Target, a DUF306 domain-containing protein from Actinosynnema: MPRPAAMTRLLLLAFLLTACGHAPASEPPPPRGAFTATAATSQGEPRPFAPGTEVRATFTDDGRLVVHGGCNTLSGQVDAGGGELTLTEPSTTEMACDDPRTEQDRFLTALLTATPTWRLDGDTLHLTTQDAGLTLTRD

Starting binder, a nanobody numbered sequentially along its chain: QVQLQESGGGLVQPGGSLRLSCAASGSFSDILLMGWYRQPPGKQREWVATINSGGRTIYADSVKGRFAISRDNAKNTVYLQMNDLKPEDTAVYYCNALTARGSSWGQGTQVTVSS

Here is the predicted structure of the unmutated complex.
């Protein structure tokens, strides 16, 4: 005479793992159009622009950045994803200018090739690296 | 001006490694950015990796975790260490250098990944 031991029915509750909050954060649209620089910083201090120059940056509809630095023009393909500007295949024109304009071109090229973070607050574009910054206003 | 010479290309099996070198001569201290680009057969040249004068590196998504760019300022040389190579890495690899007053390209070195 076998008496069956009480079978404890183990109810396996399958937890449905719902992934919460899955829309990836939408990236802000990349900067587009023309901007004029209004301020620069180096090592946390204001950096004056070279006398008689105007720094202009244009983000083209086909994904290029063109920067007139006061002597030479820097250009290249630009990706604005992840809140950073990545400039690829950059090129510059080859003019020789005075020392202030040459040093301004070096500053701008160094900033733009250091993968700066960007933030667009209305018409004001901020570009920032660990060591430098550039503030521009939409034309 | 800056002159660039690439070396270190060759034939390697999938999963293998190569180290490319780019020796710079001329005005090395004027260089603000150095990089590696590649042109696969029948395709346009594409960006691979860059290193700036401060040593900051960035990589194309297709090579992240497999390739490493570095520089040796004492030798005026930039390197591309390529690991876990795949057939799609087959290309002519070009070194590029950017100054505030122009850019320079090397002549290229062939990398072929084939079994």
């Amino acid at each position: 005479m076998p008496r069956p031991a009480a079978m404890t029915r183990l109810l396996l509750l399958a937890f449905l793992l719902t992934a919460c909050g899955h829309a990836p954060a939408s990236e802000p649209p990349p900067p587009r159009g023309a901007f004029t620089a209004t301020a620069a910083t180096s090592q946390g201090e204001p950096r004056p622009f070279a006398p008689g120059t105007e720094v202009r940056a244009t983000f083209t509809d086909d994904g290029r950045l063109v920067v007139h630095g006061g002597c030479n023009t820097l250009s290249g393909q630009v990706d604005a994803g992840g809140g950073e500007l990545t400039l690829t295949e950059p090129s510059t024109t080859e003019m020789a200018c005075d020392d202030p304009r040459t040093e301004q071109d070096r500053f701008l090229t160094a900033l733009l090739t250091a993968t700066p973070t960007w933030r667009l607050d209305g018409d004001t574009l901020h570009l920032t690296t660990q060591d430098a910054g550039l503030t521009l206003t939409r034309d | 001006q800056v002159q660039l010479q690439e070396s270190g290309g060759g034939l390697v099996q999938p999963g293998g490694s190569l180290r490319l070198s780019c020796a710079a001569s001329g005005s090395f201290s004027d260089i603000l950015l150095m990089g590696w680009y590649r042109q696969p057969p029948g395709k346009q040249r594409e960006w691979v990796a860059t290193i700036n004068s401060g040593g900051r590196t960035i990589y194309a998504d297709s090579v992240k975790g497999r390739f490493a760019i570095s520089r040796d300022n004492a030798k005026n040389t930039v390197y591309l260490q390529m690991n876990d190579l795949k057939p799609e890495d087959t290309a002519v690899y070009y070194c590029n250098a950017l100054t505030a007053r122009g850019s320079s390209w090397g002549q290229g070195t062939q990398v072929t990944v084939s079994s």

The site spans a target helix bearing Arg106, Thr109 and Thr113, a strand bearing Thr88, and the loop from Glu89 to Thr92. The binder's CDR1 and CDR3 lie against the helix and loop, its CDR2 reaches the target's Glu84, and its framework residues Tyr37 and Trp47 rest on the target's Glu89 and Thr88. All structures and binding changes here come from computation, not from the lab.

We begin with L32Y/L98Y. The binder's Leu32 lies against the target's Arg106 and Thr109, and its Leu98 against the target's Pro90 and Ser91. The predicted interface is far worse than that of the starting design, and no reliable pose emerges. One or both tyrosines may be too bulky or polar for these spots.

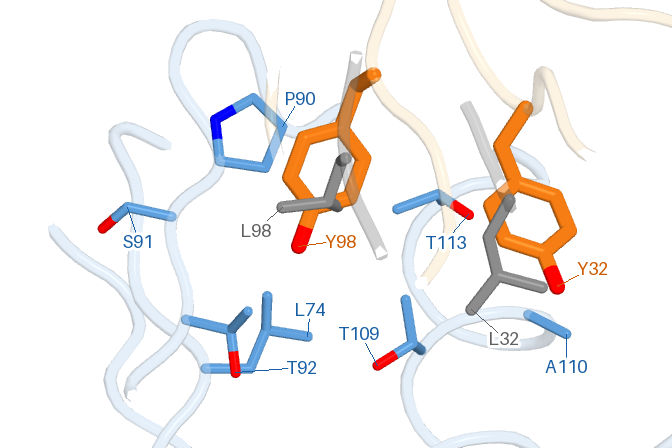
L32Y/L98Y near the target's Pro90, Ser91 and Thr109, with old side chains gray, new ones orange and target residues blue. Dashes in these pictures mark polar contacts in a single prediction; the discussion ignores those that don't recur across predictions.

In S29A/L33I, the binder's Ser29 only grazes the target's Arg106, while its Leu33 sits on the target's Pro90 and Thr113. The pair is expected to weaken the complex greatly, and the model cannot place the binder with confidence. Isoleucine branches closer to the backbone than leucine and may fit poorly, though S29A could also contribute.

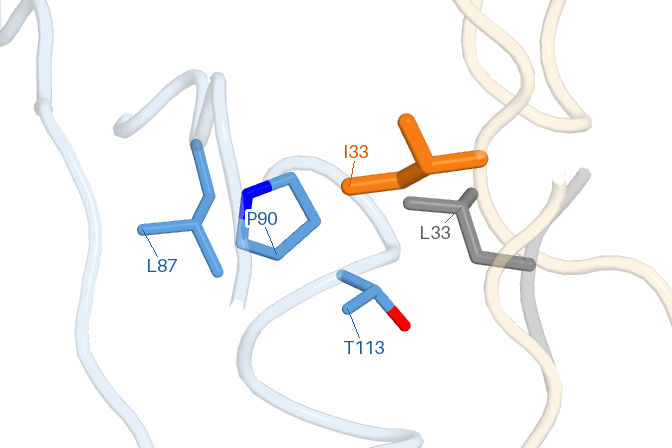
L33I beside the target's Leu87, Pro90 and Thr113.

T99Y/S103N changes CDR3, where Thr99 hydrogen-bonds through its backbone to the target's Thr92, and Ser103 brushes the target's Pro90 and Ser91. By the model's reckoning, this mutant is a stronger binder, and it becomes the best design so far. Tyr99 keeps the bond. Asn103 hydrogen-bonds to the backbone of the target's Pro90 and Thr92 and packs against Ser91, while the binder's Arg101 gains contact with the target's Glu94. The longer amide plausibly reaches backbone that serine could not, although the two mutations are not tested apart.

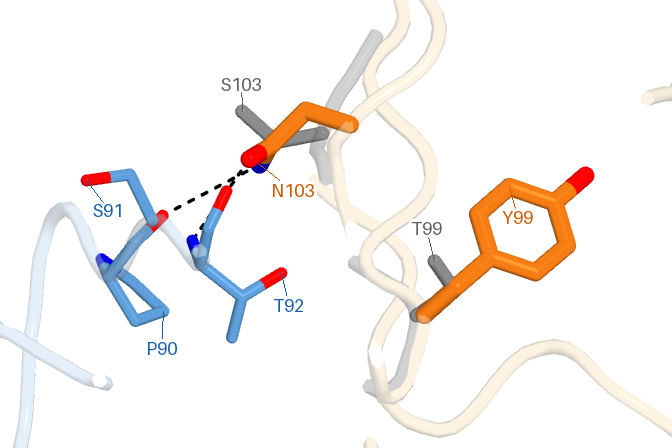
T99Y/S103N along the target's Pro90, Ser91 and Thr92.

L33S/L98I replaces the leucines covering the target's Pro90, Thr113, Ser91 and now Thr109. The predicted outcome for engagement of the target is a large loss. Ser33 retains only the target's Thr113 and Ile98 only its Pro90, and the binder's hydrogen bonds from Arg56 and Tyr99 disappear. Reduced nonpolar coverage probably loosens the whole interface.

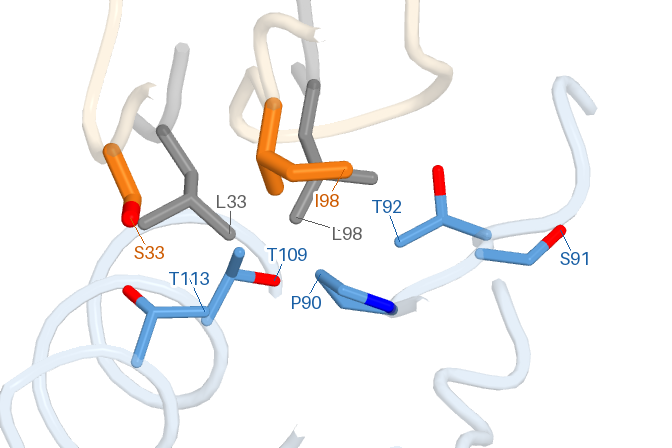
L33S/L98I facing the target's Pro90, Thr109 and Thr113.

S29G/D30N alters two CDR1 residues that only skim the target's Arg106. With it in place, the binder is predicted to underperform the best design so far. Neither new residue holds a steady contact, and Tyr99 loses its bond to the target's Thr92. The contacts explain little, but a floppier loop or the removal of a negative charge near the target's arginine could matter.

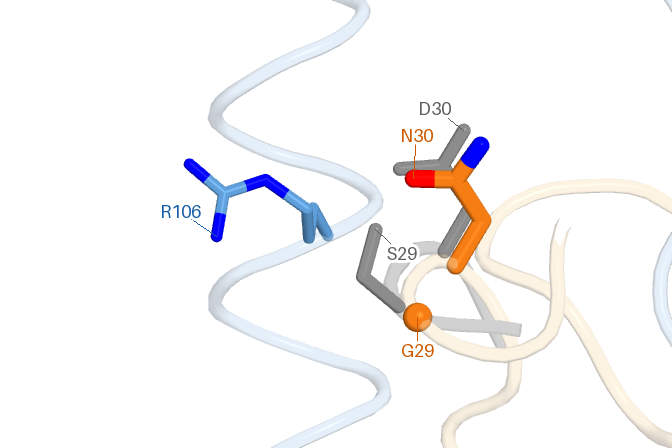
S29G/D30N near the target's Arg106.

In R56Q/N103D, the binder's Arg56 starts with a salt bridge to the target's Glu84 and a hydrogen bond to its Thr115, while Asn103 holds the target's loop backbone. The model's verdict is a probable impairment. The binder adopts a different pose, with Gln56 making only faint contact and Asp103 pairing with the target's Arg106 but sitting near its like-charged Glu103. The new salt bridge apparently cannot repay the lost polar anchors.

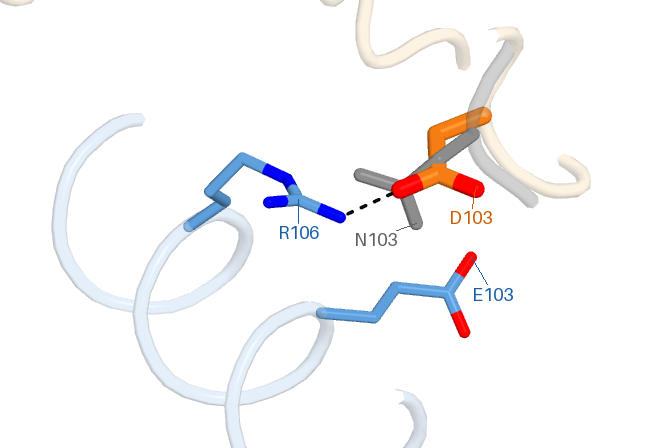
N103D near the target's Glu103 and Arg106, with the old binder laid onto the new pose.

I58T/G102L changes Ile58, in slight contact with the target's Thr86 and Thr115, and Gly102, whose backbone hydrogen-bonds to the target's Thr92 and Thr93. The modelled interface is much poorer than that of the best design so far, with no dependable pose. A side chain at 102 may obstruct the close approach of the backbones, though I58T may share the blame.

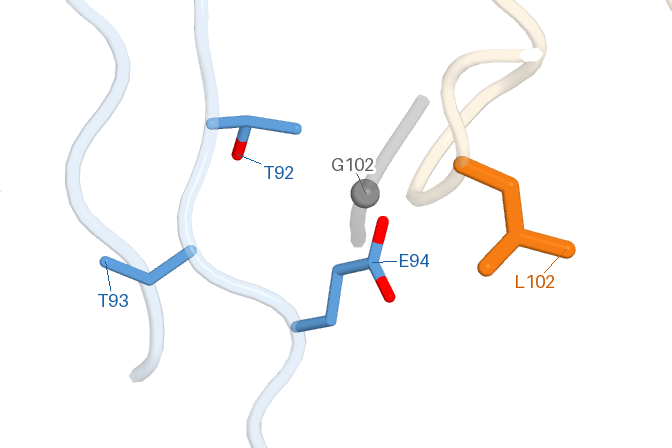
G102L beside the target's Thr92, Thr93 and Glu94.

R56N/Y99T replaces the arginine bonded to the target's Glu84 and Thr115 and the tyrosine whose backbone bonds to its Thr92. This is expected to weaken the complex severely, and no convincing pose is found. Threonine made the same backbone bond in the starting design, so suspicion falls on the short, neutral Asn56, which cannot form a salt bridge.

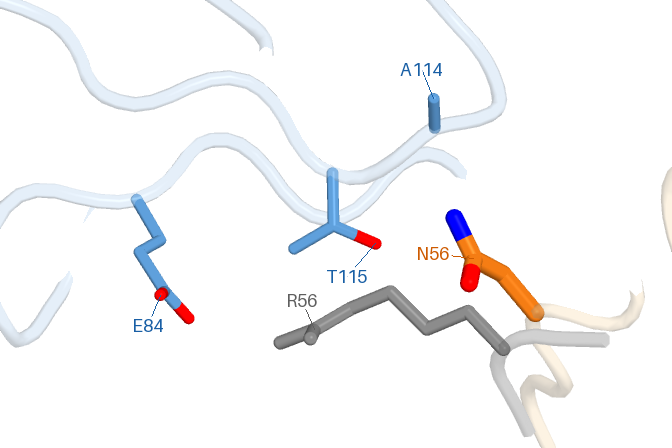
R56N near the target's Glu84, Ala114 and Thr115.

L32M/A100G concerns the target helix, where the binder's Leu32 meets Arg106 and Thr109 and its Ala100 meets Asp105 and Arg106. The model rates this mutant a far weaker binder. Met32 lies on the target's Thr109 and Ala110, Gly100 hardly reaches the helix, and the binder's Arg56, Leu98 and Tyr99 each lose a contact. Removing alanine's methyl group may cost both packing and loop rigidity.

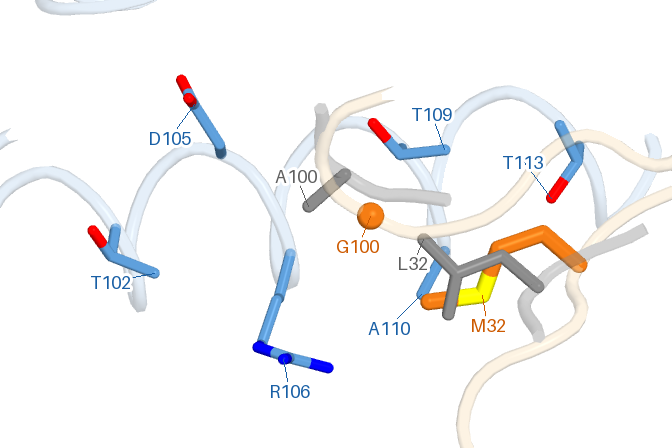
L32M/A100G against the target's Asp105, Arg106, Thr109 and Ala110.

R56N/A100G combines mutations of the binder's arginine that pairs with the target's Glu84 and its alanine that rests on the target helix. The computed result for engagement is a large loss. The pose shifts, leaving Asn56 on the target's Ala114 and Gly100 away from the helix. The binder's Leu33 and Ile58 gain contacts, but its Leu32, Tyr37 and Leu98 lose some. Giving up two separate footholds probably lets it slide.

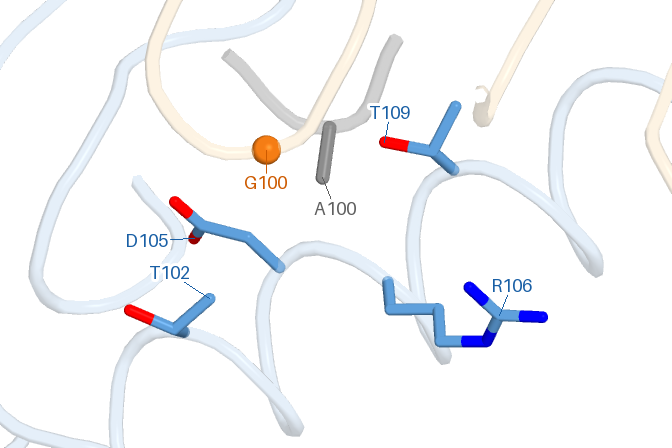
A100G with the target's Asp105, Arg106 and Thr109.

L98F/Y99T changes Leu98, which touches the target's Pro90, Ser91 and Thr109, and Tyr99, with its backbone bond to the target's Thr92. With these in place, the binder is predicted to outperform the best design so far, and it takes over that role. Phe98 keeps leucine's contacts and adds the target's Leu74, Thr92 and Thr113, while Thr99 has no steady partner. The binder's Leu32 trades the target's Arg106 for Ala110 and Thr113, Asn52 replaces Arg56 in bonding to the target's Thr115, and Arg101 leaves the target's Glu94. The flat ring likely fills the space between loop and helix more fully. Asn103 carries forward, while Tyr99 proves dispensable in this setting.

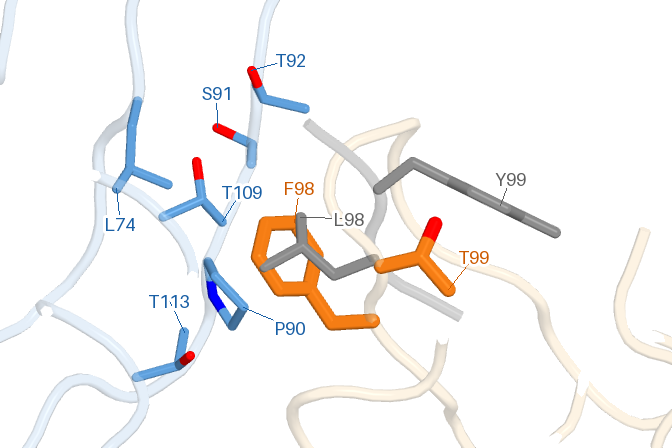
L98F/Y99T among the target's Leu74, Pro90, Ser91, Thr92, Thr109 and Thr113.

F98W/A100N enlarges that ring between the target's loop and helix, along with the alanine now resting on the target's Arg106 and Thr109. The model indicates a probable severe impairment and offers no trustworthy pose. Either larger side chain could overfill a snug space.

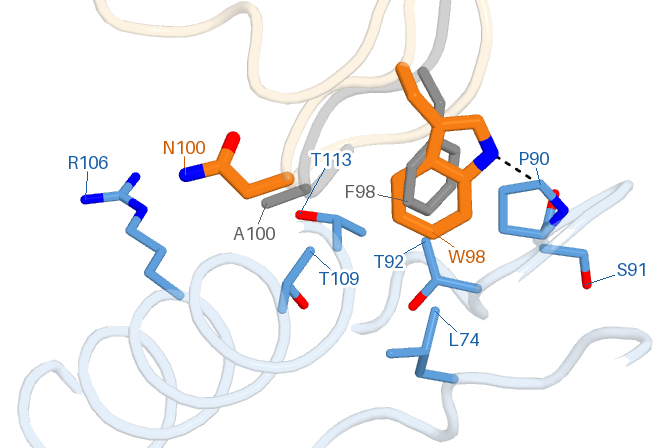
F98W/A100N near the target's Leu74, Pro90, Arg106 and Thr109.

In N52Y/A100E, the binder's Asn52 starts out bonded to the target's Thr113 backbone and Thr115, and Ala100 is against the target helix. The predicted interface is far worse than that of the best design so far, and the pose is unresolved. Tyrosine probably cannot reproduce the amide's bonds, and glutamate may be too large despite the target's nearby Arg106.

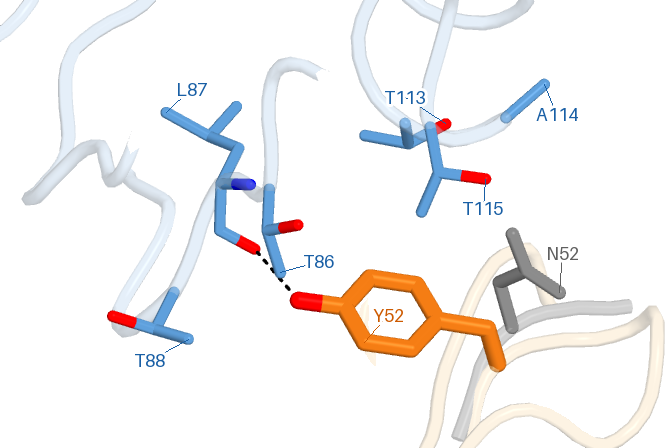
N52Y beside the target's Thr113, Ala114 and Thr115.

L33Y/N52H puts rings in place of Leu33, on the target's Pro90 and Thr113, and Asn52, bonded to its Thr113 and Thr115. The pair is expected to weaken the complex sharply, and the binder's placement is uncertain. Crowding around the target's Thr113 is a plausible cause.

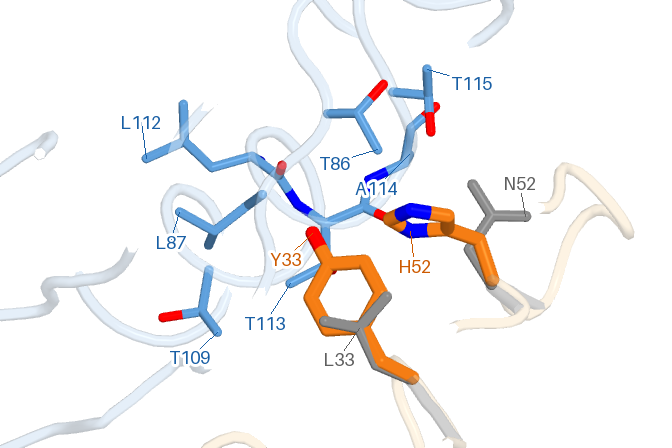
L33Y/N52H near the target's Thr113 and Thr115, with the mutant laid onto the earlier design's pose.

L33N/I58T swaps the same leucine and Ile58, which now lies across the target's Asp79, Thr86 and Thr88. By the model's estimate, this is a much weaker binder, without a credible pose. Both mutations exchange nonpolar packing surface for polar groups that may find no partners.

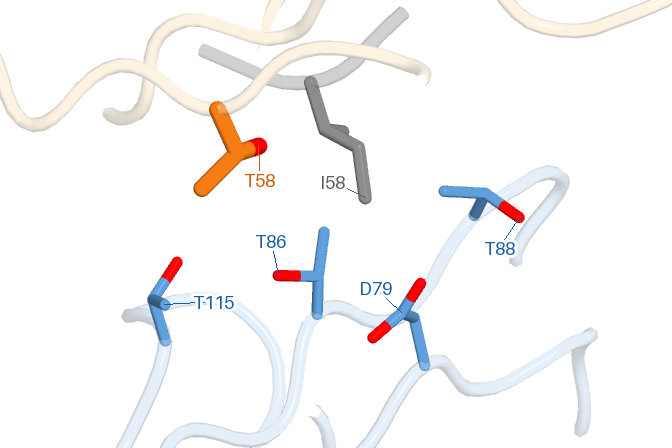
I58T facing the target's Asp79, Thr86 and Thr88.

N52L/N103Q changes the binder's asparagines that bond to the target's Thr113 and Thr115 and to its Pro90 backbone. The predicted effect on engagement is a large loss, and no pose can be trusted. Leucine's side chain cannot hydrogen-bond, and glutamine's extra carbon may misplace its amide.

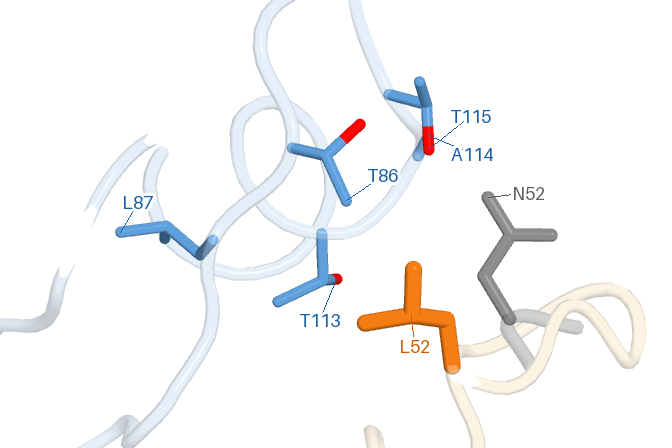
N52L near the target's Thr113, Ala114 and Thr115.

L33S/G102Y alters Leu33, on the target's Pro90 and Thr113, and Gly102, now only just reaching its Thr92. With these in place, the binder is predicted to fall far short of the best design so far. Ser33 merely grazes the target's Pro90, Tyr102 skims its Thr92 and Glu94, and the binder's Leu32 loses the target's Thr113. Serine probably leaves a gap, and the tyrosine adds little in return.

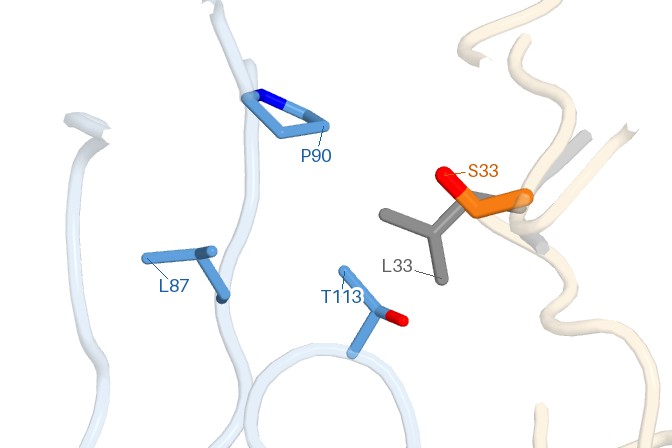
L33S beside the target's Leu87, Pro90 and Thr113.

The best design overall carries L98F/S103N relative to the start, and it is predicted to bind far better, with a confidently modelled interface: QVQLQESGGGLVQPGGSLRLSCAASGSFSDILLMGWYRQPPGKQREWVATINSGGRTIYADSVKGRFAISRDNAKNTVYLQMNDLKPEDTAVYYCNAFTARGNSWGQGTQVTVSS

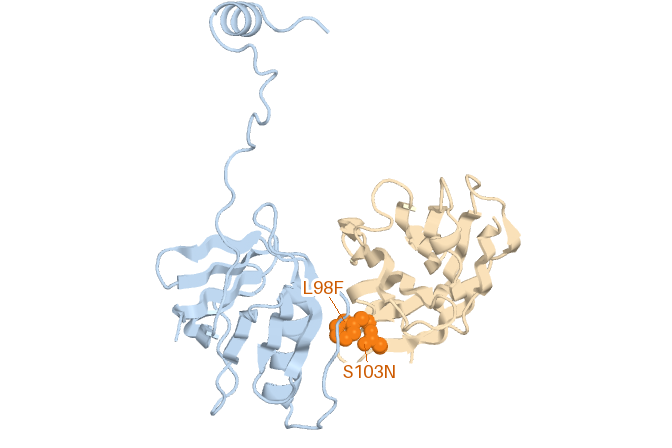
The final complex, with the target pale blue, the binder pale orange and the side chains that differ from the start as orange spheres.

The predictions favor a nonpolar core on the binder: phenylalanine at 98 between the target's Leu74, Pro90 and helix, leucines at 32 and 33 around the target's Thr113, and a small alanine at 100 against its Arg106 and Thr109. The binder's Tyr37, Trp47 and Ile58 extend the packing over the target's Thr86, Thr88 and Glu89. Around this core, they favor short amides at 52 and 103 that reach the target's backbone, and arginine at 56 to pair with the target's Glu84.

They disfavor shrinking the core residues or making them polar, tyrosine or tryptophan at 98, bulk at 52, 100 or 102, glycine at 100, and loss of the charge at 56. Because every mutant carries two mutations, each of these single-position preferences remains an inference.